# Mutational analysis of a minibinder against Pseudomonas phage TAC

The target is the phage tail assembly chaperone protein (TAC) from Pseudomonas.

Target sequence: MSKTDHGTVDVEVGTELYTLTFNLKAVKRIEKMFGGILPAMHEVQKFSLQAVTQVIIAGAGLALKPSAMEELEEEIYRQGIISVTPPLIEYLGALLNPAAKTAEQQEAAAAADATNPKPKK

Starting binder sequence: MSLLELMQRLLELLARLLRAIDRGDDDETVEEIIEEYEDALERYIRLANEEDDEEGKEFGASARYGFDKARDVYRRLRRARRRRQ

Computed backbone of the complex, before any changes:
Amino acid sequence: MSKTDHGTVDVEVGTELYTLTFNLKAVKRIEKMFGGILPAMHEVQKFSLQAVTQVIIAGAGLALKPSAMEELEEEIYRQGIISVTPPLIEYLGALLNPAAKTAEQQEAAAAADATNPKPKK
Amino acid sequence: MSLLELMQRLLELLARLLRAIDRGDDDETVEEIIEEYEDALERYIRLANEEDDEEGKEFGASARYGFDKARDVYRRLRRARRRRQ
Repeated sequence: MSKTDHGTVDVEVGTELYTLTFNLKAVKRIEKMFGGILPAMHEVQKFSLQAVTQVIIAGAGLALKPSAMEELEEEIYRQGIISVTPPLIEYLGALLNPAAKTAEQQEAAAAADATNPKPKK
Repeated sequence: MSLLELMQRLLELLARLLRAIDRGDDDETVEEIIEEYEDALERYIRLANEEDDEEGKEFGASARYGFDKARDVYRRLRRARRRRQ
């Protein structure tokens, strides 16, 4: 199950739920990995296993060792790339056009941020 | 519609298509989304060419590729399902 109208997008991989955030830090991580939001979208549209894995890592702000990144990639492969691609398309699409968010969406995002994540690496 | 609006429409339709395929929605539902995507993609590509927008042309190519792959997956699943009848 994914939530896209509360200021986050959730992606389920195996038994884990990864919460992708709409903030400057996530944008900068994606820009560092892909060179931009649009290039990241191009790779996701091609169903690149590496790209969908990296978008999840960047959007959730994960700090994974290479071996953990490979494990996540393998879990996505076993689950099926198509199962994780729709929320990633929605996430990247929203990042491309943040001005399209309505006051209601902005208020929902603020409410969803009530349990703000914390000191993570 | 502008290129940006058409791009957002295409992304929305692709996400909807992939979800419908993954859920196993009926053929009517999936095929309607396919038709809407094809129409929007044709309009997008035409507009990108008219505006001579290179980034728009690149997105159009990526959109076509992803759509063709999703449609092929659906068609293979549909064929397999119909043979089991």

All structures and binding effects described here, however plausible, are computed predictions rather than measurements.

## R19→V

Binder R19, in helix 1, rests against target P86 and forms a salt bridge with target E90. Carrying R19→V, the binder is predicted to attach far less firmly, so the starting design remains the parent sequence. Valine still meets P86 but cannot pair with E90, which suggests that the charge pair matters.

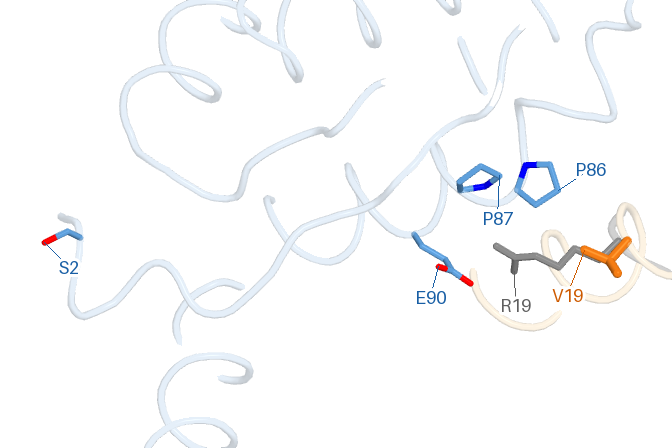
R19→V near target S2, P86, P87 and E90, with the old side chain in gray, the new one in orange and target residues in blue. In every panel, a dashed line is a polar contact in that particular model; a bond that most other predictions lack is treated as absent in the text.

## A15→V + E28→A + S62→A

Binder A15 touches target P86, binder S62 in helix 3 hydrogen-bonds to target H42, and binder E28 in helix 2 makes no lasting contact. According to the model, these mutations likely enhance binding, and the variant becomes the parent sequence.

V15 reaches target P86, I89 and E90. A62 gives up the hydrogen bond but lies against target H42 and K46, while binder A70 picks up target F47. Broader nonpolar packing may explain the gain, although no mutation is isolated.

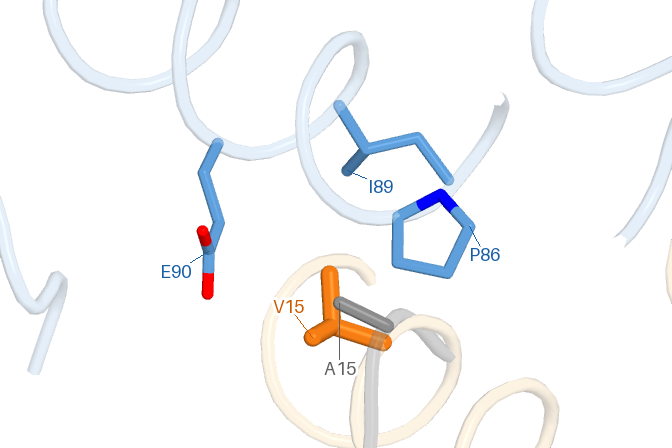
A15→V with target P86, I89 and E90.

## L18→F

Binder L18, in helix 1, nestles among target F47, I82, T85 and P86. Computationally, the variant binds very unfavorably compared with the parent sequence, which is retained. No reliable bound arrangement emerges, possibly because a rigid aromatic ring cannot fit the largely hydrophobic site that leucine fills.

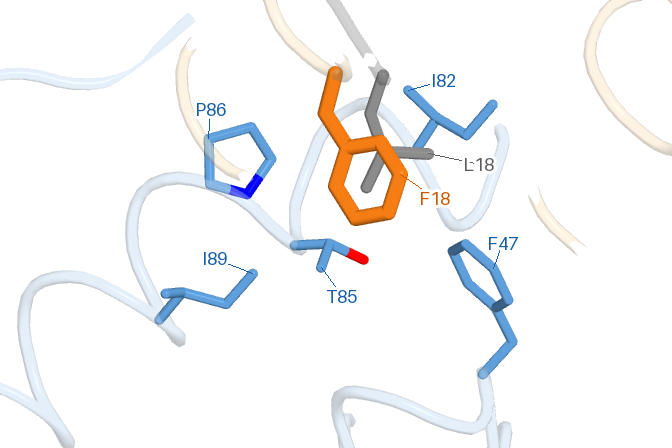
L18→F with target F47, I82, T85, P86 and I89.

## D22→Y

Binder D22, late in helix 1, grazes target I82 and S83. In this model, D22→Y appears to leave the binder worse at binding, and it is dropped. Tyrosine settles against target S83, but the contacts do not explain the decline.

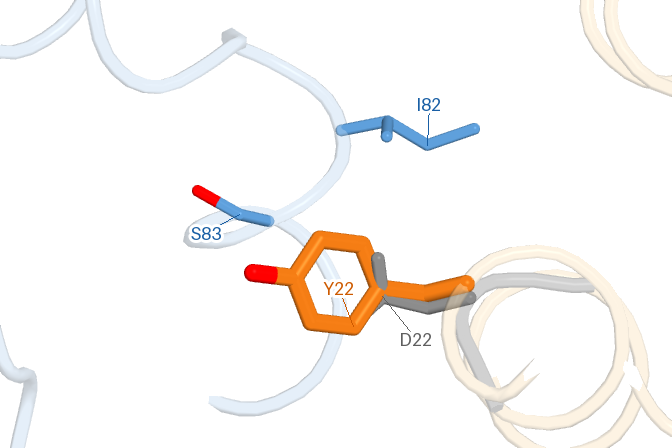
D22→Y with target I82 and S83.

## E12→K + L18→V + E58→D

Binder E12 has no persistent contact, while L18 meets target F47, I82, T85 and P86, and binder E58 brushes target H42. The combination is expected to weaken binding and is not kept.

V18 loses target T85, K12 and D58 behave like their predecessors, and binder L14 gains target Q45. The shorter valine may underfill its site, though the other mutations could contribute.

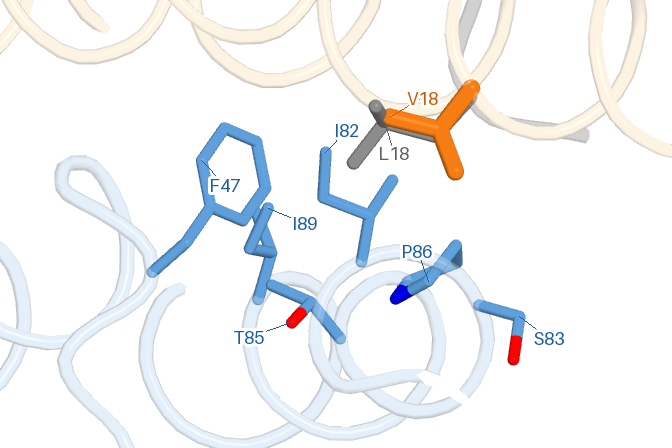
L18→V with target F47, I82, S83, T85, P86 and I89.

## E12→F + V15→E + L18→N

In binder helix 1, E12 lacks a steady partner, V15 contacts target P86, I89 and E90, and L18 fills the site beside target F47. Carrying these mutations, the binder is predicted to attach much less firmly, and the parent sequence stands.

The variant cannot be placed with confidence. Polar groups at binder positions 15 and 18 are probably costly to bury, and E15 may also repel target E90.

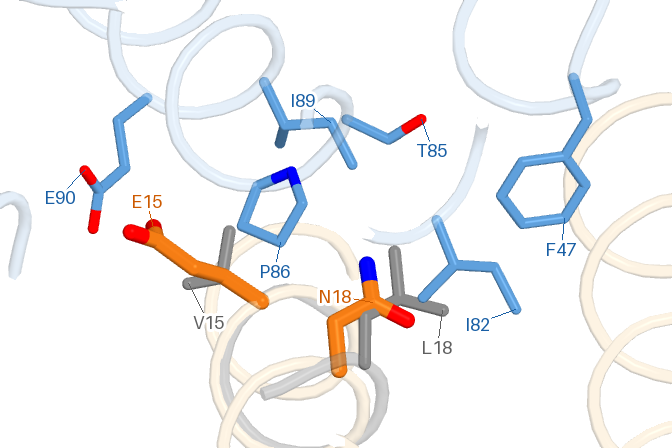
L18→N + V15→E, overlaid on the parent pose, with target F47, I82, T85, P86, I89 and E90.

## L4→R + D22→T + D25→E

Binder L4 in helix 1 and D25 in a loop make no stable contact, while D22 skims target I82 and S83. The model indicates that this set likely enhances binding, making it the new parent sequence.

R4 lightly touches target N97, T22 sits against target I82, and binder E25 remains unengaged. Threonine's methyl group may suit isoleucine better than a carboxylate does, but the individual effects are unresolved.

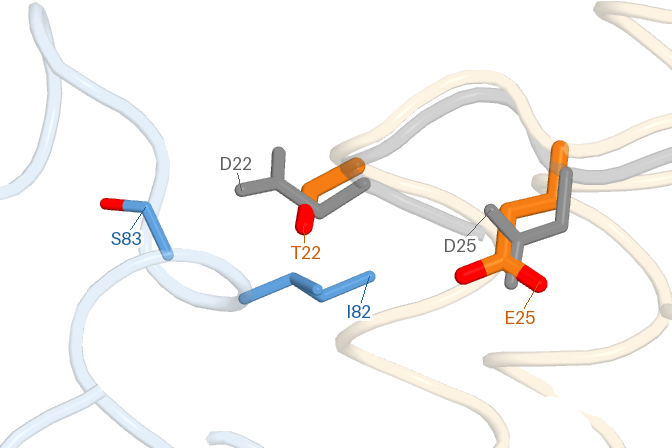
D22→T + D25→E with target I82 and S83.

## L11→Y + V15→G + Y65→Q

Binder L11 lies against target M41, Q45 and I89, V15 against target P86, I89 and E90, and Y65 against target K46. In the computation, the variant binds far less favorably than the parent sequence and is discarded.

Its position on the target is uncertain. Tyrosine may crowd binder position 11, while glycine removes a packing side chain and tends to destabilize helices.

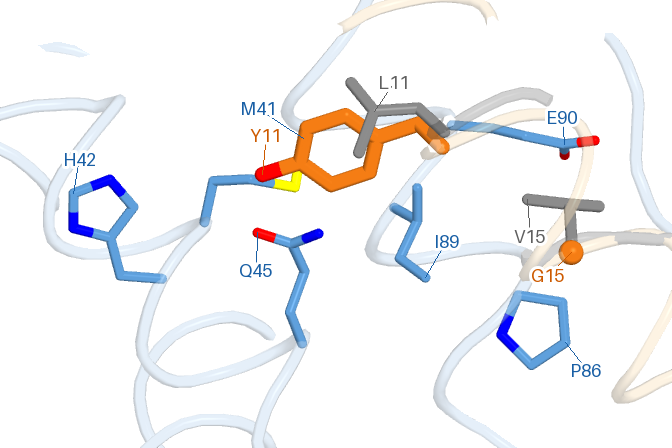
L11→Y + V15→G, overlaid on the parent pose, with target M41, H42, Q45, P86, I89 and E90.

## D27→N + V30→T + E42→R

Binder D27, V30 and E42 belong to helix 2, and none consistently touches the target. As modelled, the mutations leave the binder about as good at binding as before, and the parent sequence is unchanged. The new residues also stay off the interface, which probably explains the result, although binder T22 gains contact with target S83.

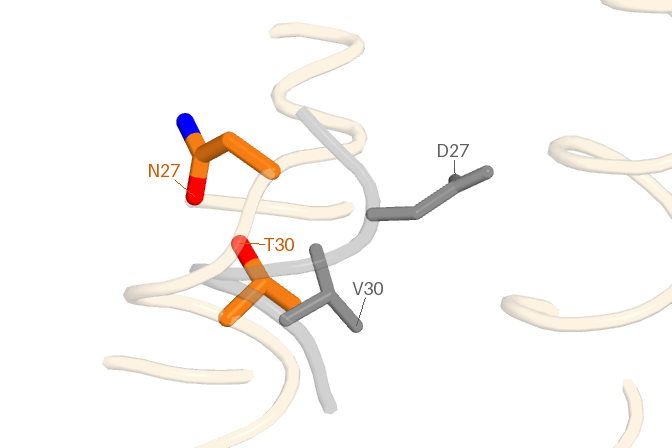
D27→N + V30→T, with no target residue near enough to draw.

## E55→W + A62→T + G66→V

Along binder helix 3, E55 grazes target L38, A62 contacts target H42 and K46, and G66 just reaches target Q45, K46 and F47. These mutations are expected to weaken binding greatly and are not adopted. No dependable complex is obtained, perhaps because the branched threonine and valine obstruct the helix's close approach.

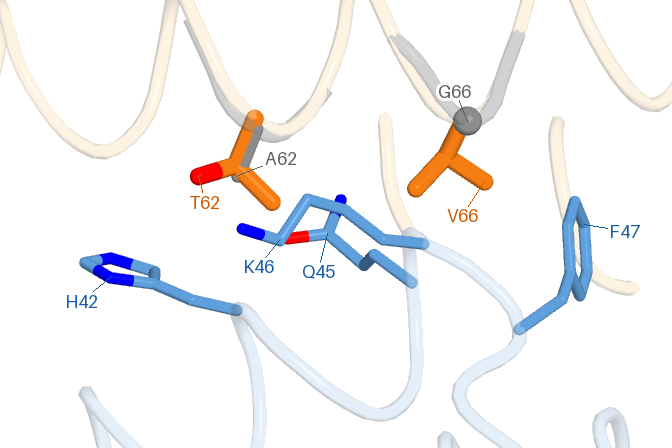
A62→T + G66→V, overlaid on the parent pose, with target H42, Q45, K46 and F47.

## L18→M + F59→Y + A62→E

Binder L18 occupies the site around target F47 and I82, F59 leans on target H42 and Q45, and A62 meets target H42 and K46. With these mutations, the binder is predicted to attach far less firmly, so the parent sequence is retained.

The binding mode is unresolved. Added polarity near target H42 or a poorer fit of the flexible methionine could be responsible.

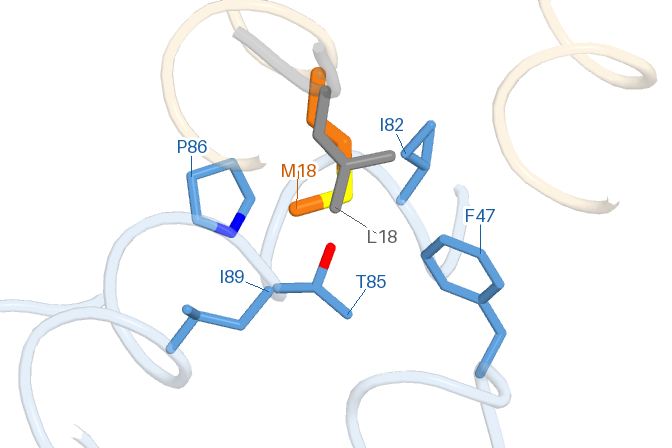
L18→M with target F47, I82, T85, P86 and I89.

## Q8→K + E55→V + A63→V

Binder Q8, E55 and A63 make glancing contact with target N97, L38 and Q45, respectively. By the model's account, the combination likely diminishes binding sharply, and it is dropped. It yields no trustworthy placement, and the faint original contacts do not explain so large a loss.

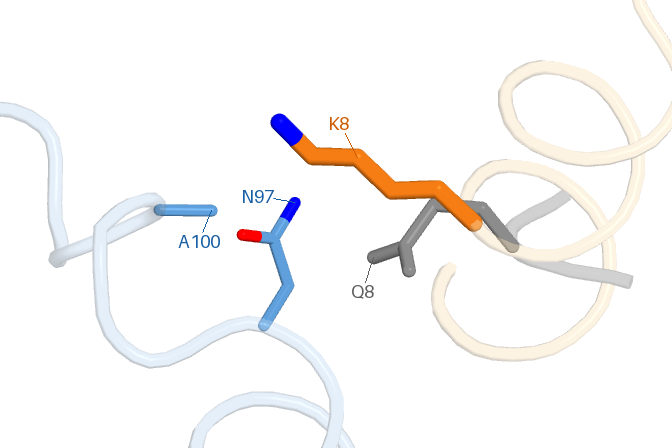
Q8→K with target N97 and A100.

## L11→I + L18→Y + F59→M

Binder L11 contacts target M41, Q45 and I89, L18 sits beside target F47 and I82, and F59 covers target H42 and Q45. Computationally, the variant binds much less favorably than the parent sequence and is set aside.

No well-defined complex results. An oversized ring at binder position 18 would be consistent with L18→F, though the other mutations may also disturb packing.

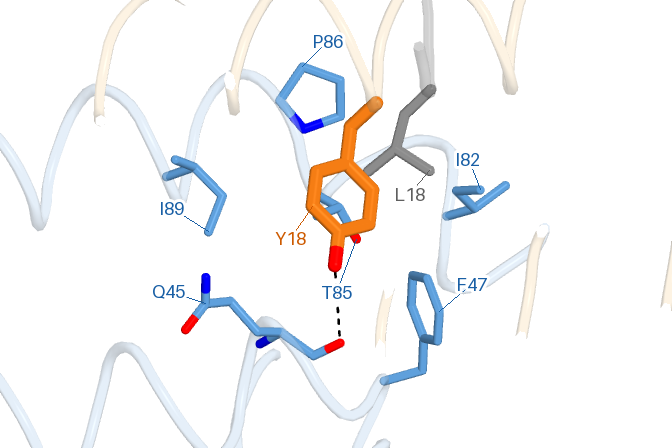
L18→Y with target Q45, F47, I82, T85, P86 and I89.

## V73→A

Binder V73, in helix 3, touches target I82. In this model, V73→A appears to leave binding roughly unchanged, and the parent sequence keeps valine. Alanine no longer holds I82, and binder K69 loses target F47, so both contacts seem dispensable.

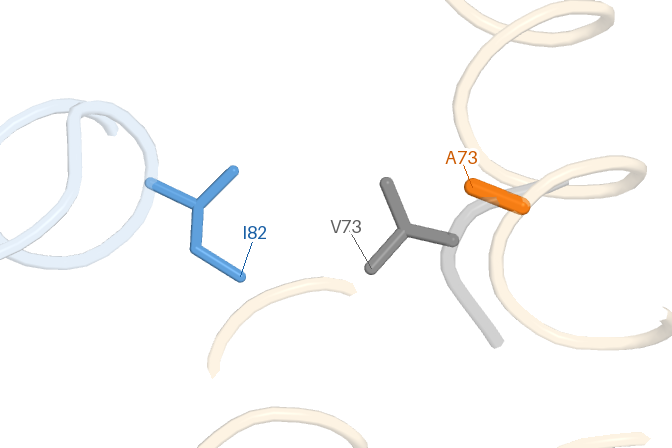
V73→A with target I82.

## L11→R + R19→F + G66→Q

Binder L11 rests on target M41, Q45 and I89, R19 touches target P86 and pairs with target E90, and G66 brushes target Q45, K46 and F47. The set is expected to weaken binding severely and is not carried forward.

The model finds no convincing orientation. Plausible causes are a charge among hydrophobic residues, removal of the salt bridge and crowding at binder position 66.

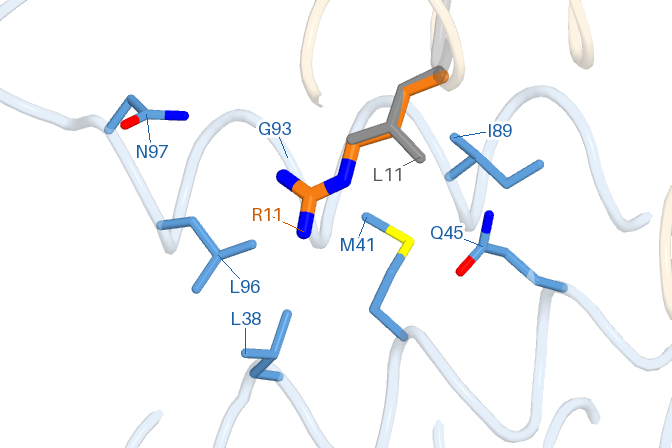
L11→R, overlaid on the parent pose, with target L38, M41, Q45, I89, G93, L96 and N97.

## Q8→F

Binder Q8, in helix 1, only skims target N97 in the parent sequence. Carrying Q8→F, the binder is predicted to attach more firmly, and this variant becomes the parent sequence.

F8 lies across target G93, L96 and N97, and binder R4 gains a hydrogen bond to the backbone of target L96. The ring probably benefits from the open surface over glycine and from the nonpolar leucine nearby.

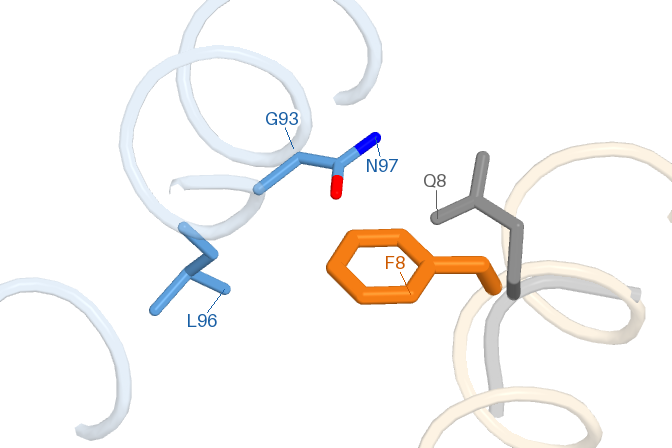
Q8→F with target G93, L96 and N97.

## A62→N

Binder A62 sits against target H42 and K46. The model suggests that A62→N likely has little effect on binding, and alanine is retained.

N62 keeps both contacts and hydrogen-bonds to target K46, while binder E58 closes on target H42. The cost of stripping water from the amide may offset these additions.

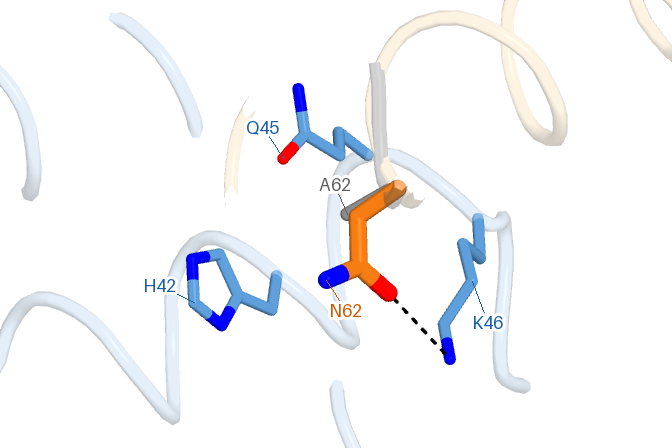
A62→N with target H42, Q45 and K46.

## F8→L + V15→L + A70→S

Binder F8 covers target G93, L96 and N97, V15 meets target P86, I89 and E90, and A70 touches target F47. The variant's computed binding compares very unfavorably with that of the parent sequence, which stays in place.

L8 retains only target N97, L15 retains only target P86, and S70 scarcely reaches target F47. Binder L18 also loses target I82. The loss probably reflects this thinner packing, suggesting that shape matters alongside hydrophobicity.

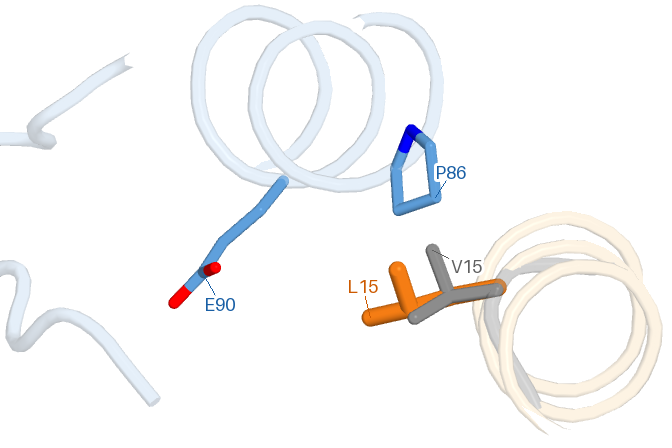
V15→L with target P86 and E90, the parent binder overlaid on the variant's pose.

## L18→D + Y65→F + G66→Y

Binder L18 contacts target F47, I82, T85 and P86, Y65 lies along target K46, and G66 grazes target Q45, K46 and F47. In this model, the mutations appear to leave the binder far worse at binding, and they are discarded.

The bound geometry is undetermined. Aspartate would put a charge in a largely nonpolar site, and tyrosine may be too large for binder position 66.

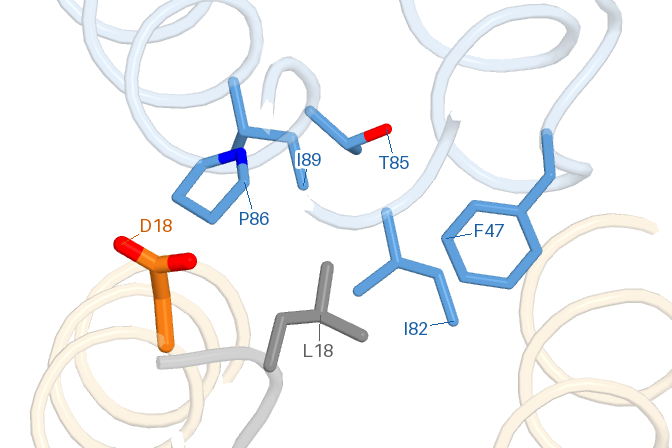
L18→D, overlaid on the parent pose, with target F47, I82, T85, P86 and I89.

## Resulting design

The best design carries L4→R + Q8→F + A15→V + D22→T + D25→E + E28→A + S62→A. Its interface is confidently modelled, and it is predicted to bind far better than the starting design.

Final binder sequence: MSLRELMFRLLELLVRLLRAITRGEDDATVEEIIEEYEDALERYIRLANEEDDEEGKEFGAAARYGFDKARDVYRRLRRARRRRQ

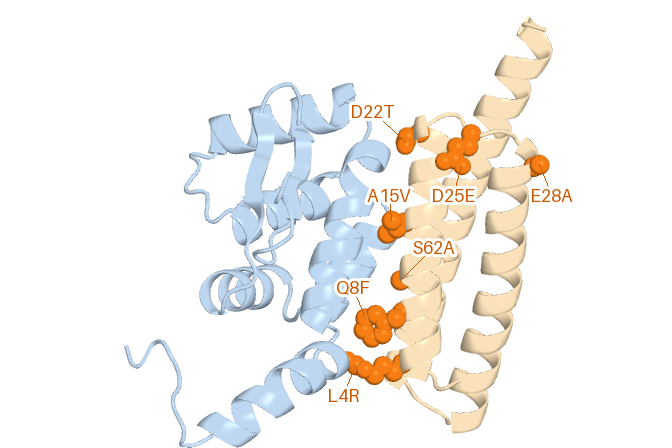
The whole final complex, with the target in pale blue, the binder in pale orange and side chains that differ from the start as orange spheres.

## What the target wants from a binder

The predictions favor closely fitted nonpolar side chains along binder helix 1: phenylalanine at position 8 over target G93 and L96, leucine at 11 against target M41 and I89, valine at 15 near target P86 and I89, and leucine at 18 beside target F47 and I82. They also favor arginine at 19, paired with target E90. Single mutations support the choices at 8, 18 and 19, whereas those at 11 and 15 rest on combinations, as do the flanking binder residues R4 and T22.

On binder helix 3, the favored design sets F59 and Y65 against the target stretch from H42 to K46 and keeps small residues at 62, 63, 66 and 70. This pattern is inferred mostly from combined mutations. Asparagine at 62, alanine at 73 and the tested helix 2 mutations appear to be tolerated.

The predictions argue against removing the salt bridge, changing the size or polarity of binder L18, and placing tyrosine at 22. More tentatively, they disfavor charges at binder positions 11 and 15 and added bulk at 66.